# Designing a minibinder against a Hyphomicrobiales tail assembly chaperone

The site on this tail assembly chaperone from Hyphomicrobiales posed a mixed chemical problem: a binder had to cover nonpolar side chains on the target's helices while accommodating acidic and basic residues nearby.

Target sequence: MSTFEFDGFDAYSLDENLENGQGVTIEYDDGRRFTIHRAGGANKRFGQLLSARMKPLARKIETGTLPDETANRILAEVYAATVIIGWEGITSKGQPVPFTAENVVAFLLAMPEVFTAIRQDANNLANFRREATEIAAKN

Starting binder, 74 residues: SRRRRRLRRIRRRLARLARLSPSELKSEYFSTINAFYEFFFGIMDFLDDDDDDDEDDVDEVRRLLGRVYKRRFA

In silico complex, binder last:
Amino acid sequence: MSTFEFDGFDAYSLDENLENGQGVTIEYDDGRRFTIHRAGGANKRFGQLLSARMKPLARKIETGTLPDETANRILAEVYAATVIIGWEGITSKGQPVPFTAENVVAFLLAMPEVFTAIRQDANNLANFRREATEIAAKN
Amino acid sequence: SRRRRRLRRIRRRLARLARLSPSELKSEYFSTINAFYEFFFGIMDFLDDDDDDDEDDVDEVRRLLGRVYKRRFA
């Protein structure tokens, strides 16, 4: 009795399978797609890993001496481990790049504007609602 | 320029946040750790975007961000 599943309100309701299960697939360039979880919400590993990786750096953060490259690499590693769950069409010199954590980090650091777009989409609640559909390619 | 104006706006916002109590920061602005790190990395990304920024302005923003961090997790 203390737990309910209320009907309706799909525009406001989040889908845990999209947030942390099968994910959502988004095209960022012609034929180049990433499948992502939400950066937060039902994806508890994201917040847990990010906090664990940033905690040892607290003094550098507090004193303003944390290098930008260190911060970016940590975030890319957390995204590769907890948010990006697949990709399609990612190639180097015409050859498919295998989907691995190391290769995802390399991509995110080499393509900072795509990384920013992925971060925006992983934090956009509209992408993870029950009525969510695959988002159109980025402009 | 638009970038200089945005940098000043970020600095002013950080200065205001740095004066709030830890309780106010937590309850009114950064109720979750994820909310704080989304804010934190948004600013870090902005600072990394362009090398033409005045180094003193960038250094002050980084220092203020560190003070907000310290108070949020105090």

At the start, the binder's Y37, F40 and F41 (helix 3) and Y69 (helix 4) covered a patch formed by target L50, M54, A58, I61, A71 and L75. The site's charges included target E62, D68 and R119. All structures and effects described here were computed from predictions of the interface, not measured. Each trial edited the best design so far, called the parent sequence.

Trial 1. The predicted effect of R62->H, in helix 4, was a reduction in binding. Arginine had formed a salt bridge with target D68 and hydrogen bonds to the backbone of target G64 and L66. Histidine, shorter and usually uncharged, made only a hydrogen bond to D68, probably an inadequate substitute.

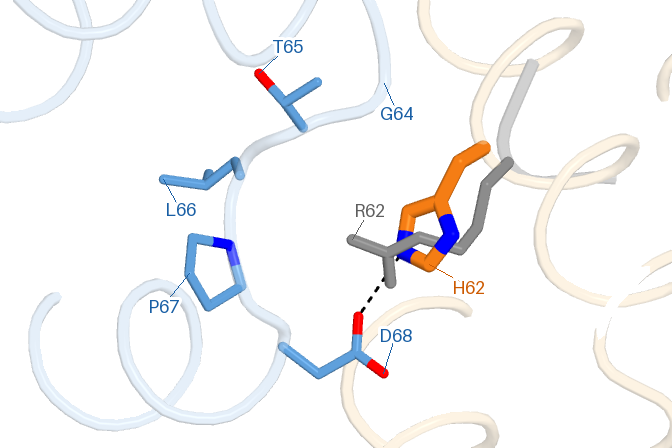
R62->H near target G64, L66 and D68, with the old side chain gray, the new one orange and target residues blue. Throughout, dashed lines are the polar contacts of just the one model drawn; a bond that most other predictions lack is treated as absent in the text.

Trial 2. For I33->Q and F40->Y in helix 3, with R62->Y, the model expected binding to fall. The variant could not be placed reliably, so its contacts were unknown. Losing the charge that paired with target D68 may have contributed, but no edit was isolated.

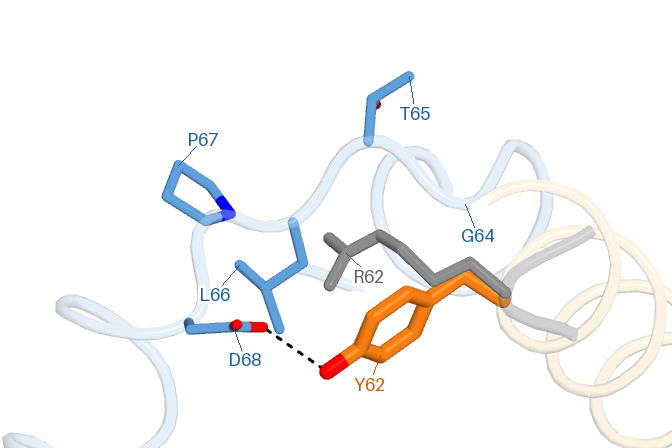
R62->Y beside the target stretch from G64 to D68.

Trial 3. Relative to the parent sequence, I33->D alone made a better predicted binder. Isoleucine had only grazed target S51, whereas aspartate hydrogen-bonded to it, suggesting that a polar partner suited this serine. Elsewhere, binder D48 stopped resting against target D68. The edit was carried forward.

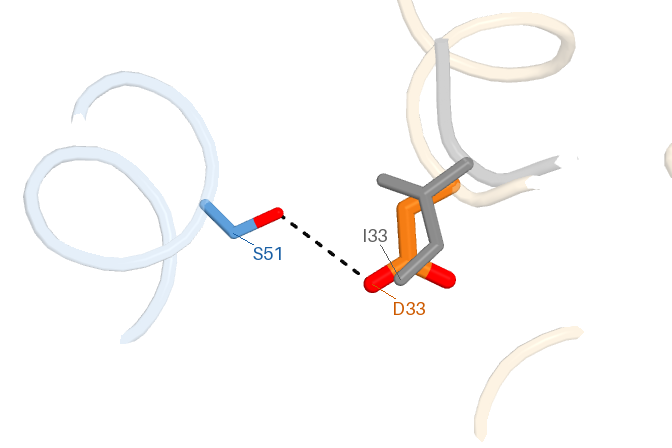
I33->D next to target S51.

Trial 4. I10->L, F40->Y and M44->L were tried together, and modelled binding rose. Position 10, in helix 1, had no lasting target contact either way. In helix 3, Y40 lay against target M54 and I61 as phenylalanine had, while L44 exchanged methionine's packing against target D68 for light contact with D68, A71 and N72. Binder D48 also no longer sat close to the like charge of D68, which may have eased repulsion. All three edits were kept, their separate contributions unknown.

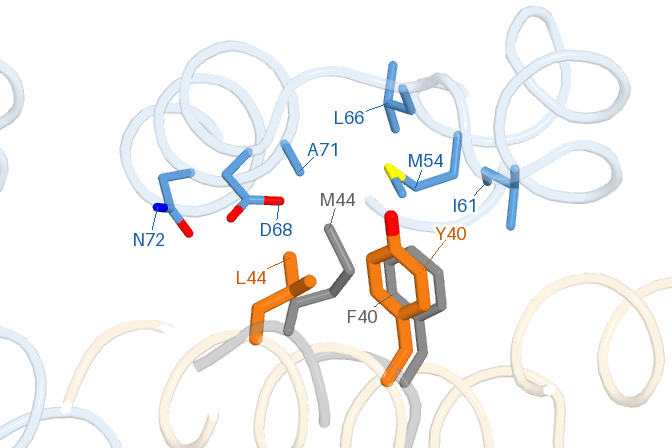
F40->Y and M44->L among target M54, I61, D68, A71 and N72.

Trial 5. With D48->R and R62->K in place, predicted binding rose. D48, in helix 3, had been left without a steady partner, and the longer arginine hydrogen-bonded to target T116. Lysine preserved the salt bridge from position 62 to target D68. The new bond or the removal of an acid could explain the gain, and both edits entered the parent sequence.

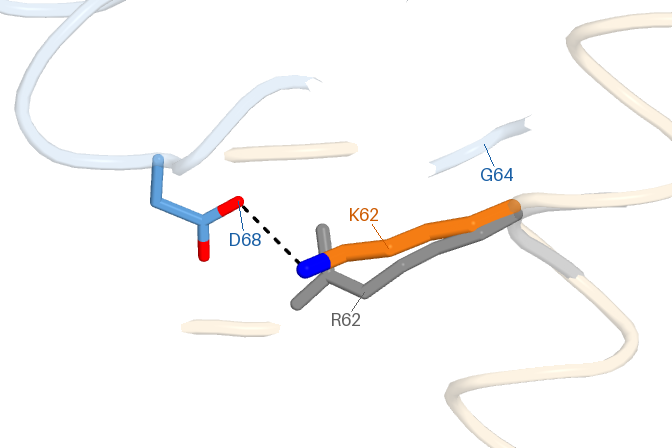
R62->K with target G64 and D68.

Trial 6. The computed effect of R3->S and E38->N was about neutral. Position 3, in helix 1, had no steady target contact. In helix 3, E38 had brushed target A39 and N123, and asparagine hydrogen-bonded to N123 without evident benefit. Neither edit was kept.

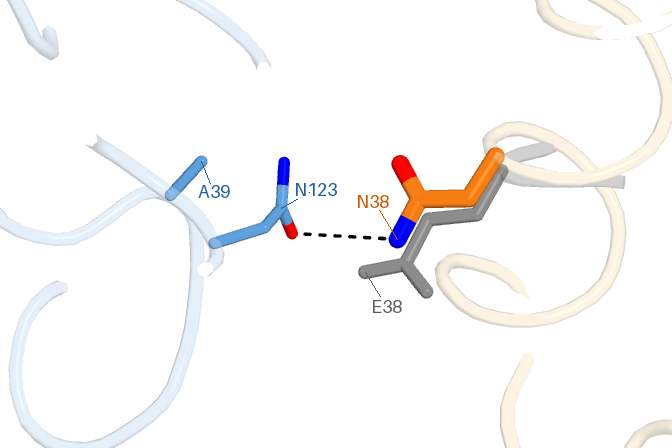
E38->N with target A39 and N123.

Trial 7. For S23->E, the model expected binding to hold. Neither side chain at this helix 2 position engaged the target, which probably explains why the added charge mattered little. S23 was retained.

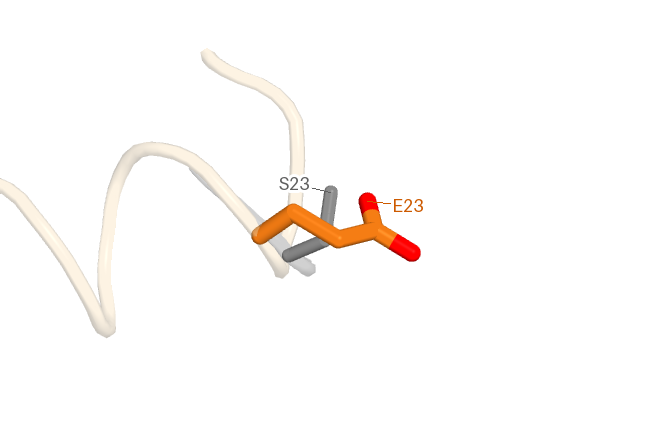
S23->E, with no target residue near enough to draw.

Trial 8. Compared with the parent sequence, K62->L gave a roughly equivalent predicted binder. Leucine gave up the salt bridge with target D68 and settled against target G64. Binder R48 then paired with D68, possibly compensating for the loss. The parent sequence kept K62.

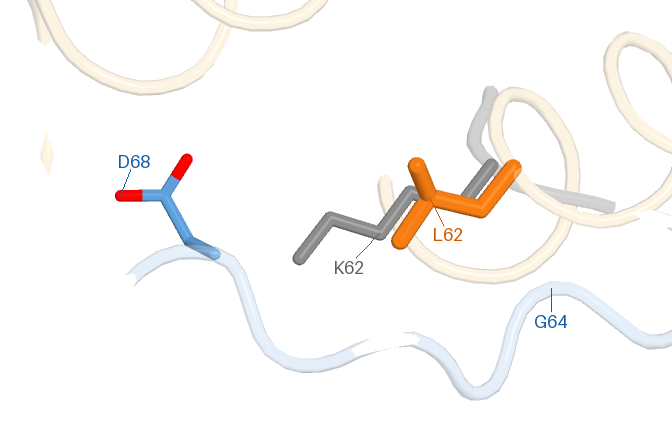
K62->L near target G64 and D68.

Trial 9. Y37->F, E38->W and G66->K were tried together, and modelled binding dropped sharply. Y37 had covered target L50 and M54, E38 had made only light contacts, and G66, in helix 4, had skimmed target I61 and E62. Added bulk at 38 or 66 may have crowded the interface, but no dependable arrangement emerged to show the cause.

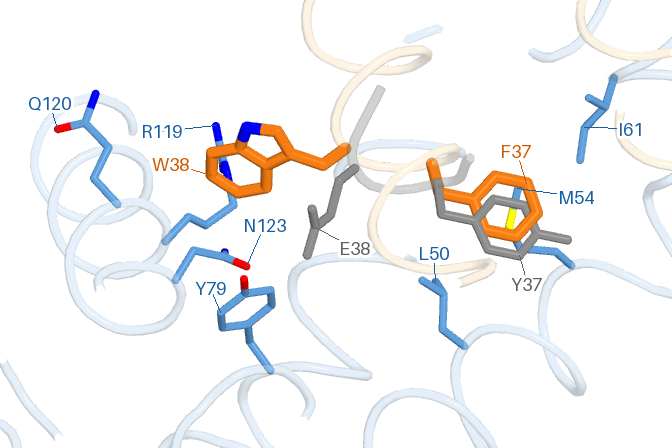
Y37->F and E38->W with target L50, M54, Y79, R119 and N123.

Trial 10. With Y40->K, D45->Y and R67->E in place, predicted binding fell steeply. The variant's position on the target was uncertain, leaving only the old contacts as clues. The edits put a charge near nonpolar target M54 and I61, removed the helix 3 acid that paired with target R119, and added an acid in helix 4 near target E62. Any of these could have hurt.

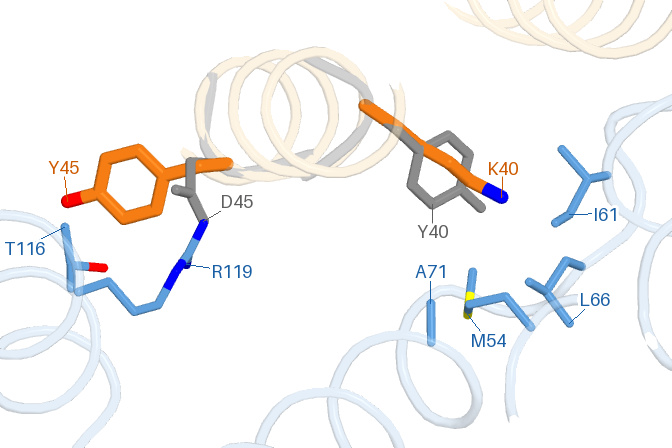
D45->Y and Y40->K, overlaid on the earlier design's pose, with target M54, I61, T116 and R119.

Trial 11. The predicted effect of A15->R with E38->N was roughly neutral, and neither was adopted. Position 15, in helix 1, found no regular partner on the target. N38 again hydrogen-bonded to target N123, a reminder that a new hydrogen bond may only replace one made with water.

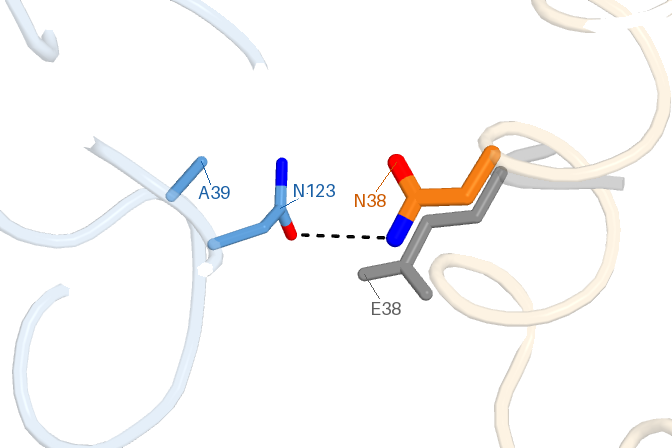
E38->N beside target A39 and N123.

Trial 12. For N34->F, in helix 3, the model expected binding to fall. Asparagine had lightly contacted target F46, G47 and L50, and phenylalanine packed against F46. Such aromatic contact is often favorable, so the contacts did not explain the decline.

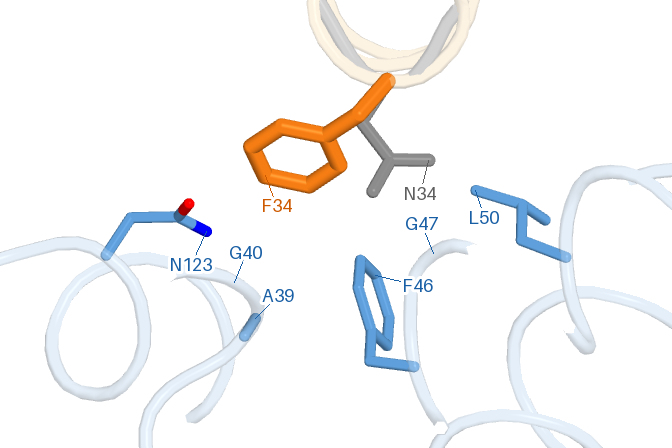
N34->F among target F46, G47 and L50.

Trial 13. Relative to the parent sequence, R48->A made an approximately equal predicted binder. Alanine lost the hydrogen bond to target T116, suggesting that this bond counted for little and was unlikely to explain trial 5 by itself. R48 stayed in the parent sequence.

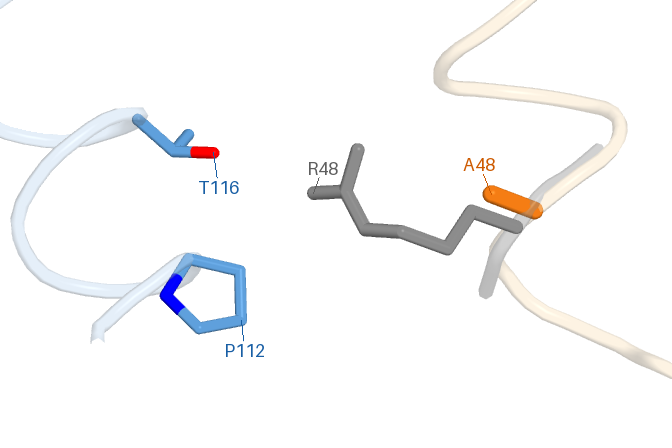
R48->A with target P112 and T116.

Trial 14. D33->N and F41->Q were tried, and modelled binding dropped greatly. N33 preserved the hydrogen bond to target S51. F41 had nestled against target M54, A71 and L75, whereas glutamine met L75 and R119. Losing the ring from this nonpolar patch was the likelier cause, though it was not tested alone. New polar links from binder N34 to target N123, and binder E38 to target Y79 and R119, did not compensate.

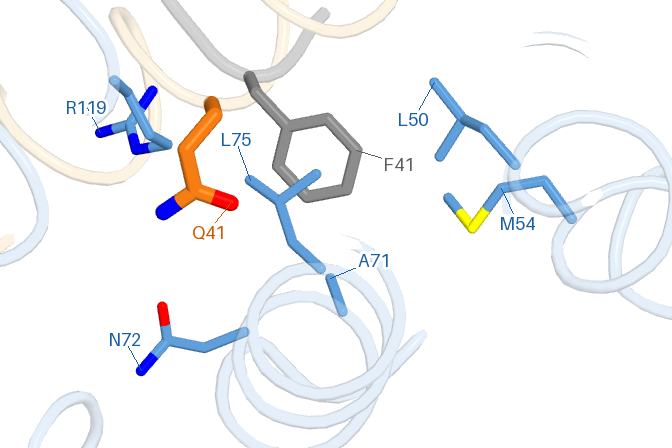
F41->Q among target M54, A71, L75 and R119.

Trial 15. With Y37->R and Y69->F in place, predicted binding fell far below that of the parent sequence. R37 still met target L50 and hydrogen-bonded to S51, but lost M54. F69 retained target A58, I61 and E62 and added M54. Suspicion therefore fell mainly on replacing the ring at 37 with a charged chain, although the edits were not separated.

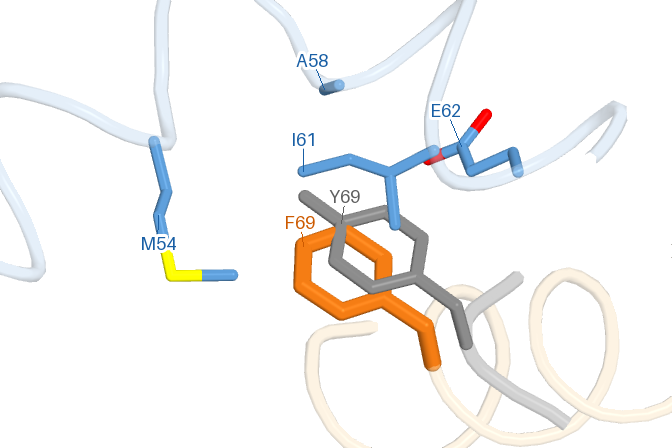
Y69->F with target M54, A58, I61 and E62.

Trial 16. The computed effect of D45->Y, K62->R and Y69->K was a large reduction in binding, and the complex could not be modelled with confidence. Arginine at 62 had been accommodated earlier. Likelier liabilities were losing the acid opposite target R119 and the ring that covered target A58, I61 and E62.

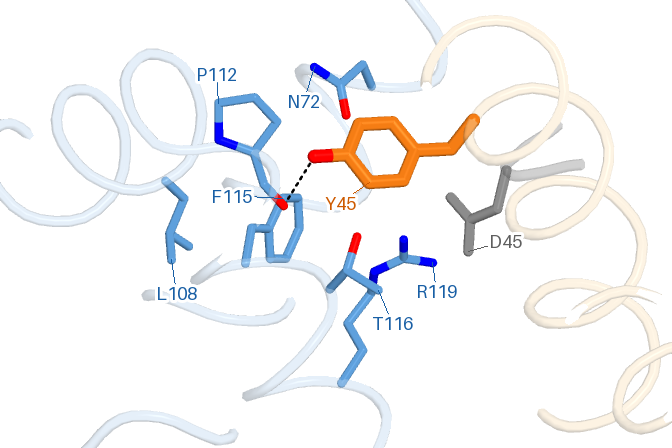
D45->Y near target N72, F115, T116 and R119.

Trial 17. For Y37->N, F41->W and K70->E, the model expected binding to fall steeply. N37 kept target L50 but lost M54, while W41 retained phenylalanine's partners and added L50. In helix 4, E70 still lay against target E62, now bringing like charges together. Binder Y69 gained contact with target M54, but reduced coverage at 37, repulsion at 70 or bulk at 41 may have outweighed that.

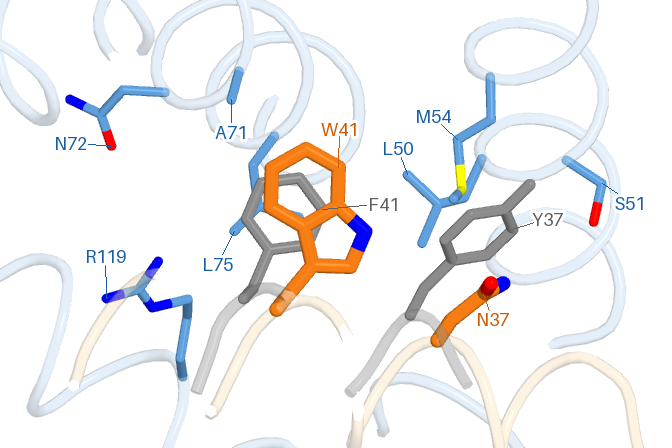
F41->W and Y37->N among target L50, M54, A71 and L75.

The best design was the one from trial 5, carrying I10->L, I33->D, F40->Y, M44->L, D48->R and R62->K. It was predicted to bind far better than the start.

Final sequence: SRRRRRLRRLRRRLARLARLSPSELKSEYFSTDNAFYEFYFGILDFLRDDDDDDEDDVDEVKRLLGRVYKRRFA

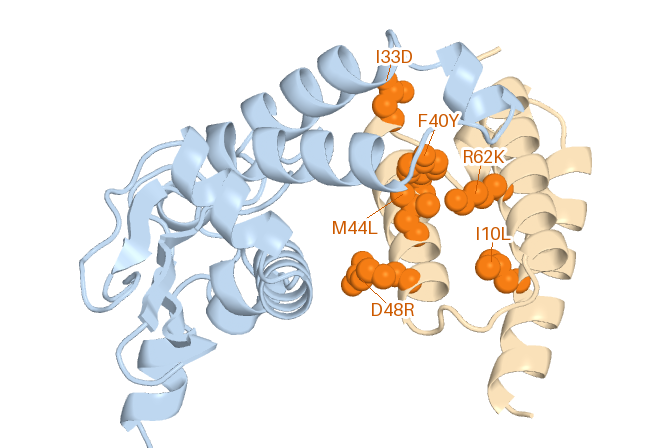
The whole final complex, with the target pale blue, the binder pale orange and side chains that differ from the start as orange spheres.

The predictions favored aromatic binder residues over the target's nonpolar patch: Y37 against L50 and M54, F41 against M54, A71 and L75, and Y69 against A58, I61 and neighboring E62. Around these, they favored a hydrogen-bonding residue at 33 for target S51, an acid at 45 for target R119, lysine at 70 beside target E62, and a positive charge for target D68, supplied from 62 or apparently from 48. The evidence for 37, 41, 45, 69 and 70 came from combined edits, so those preferences remained inferences. On the same predictions, the things to avoid were polar or charged replacements for the central rings, acids facing target E62 or D68, and a bulky ring at 34.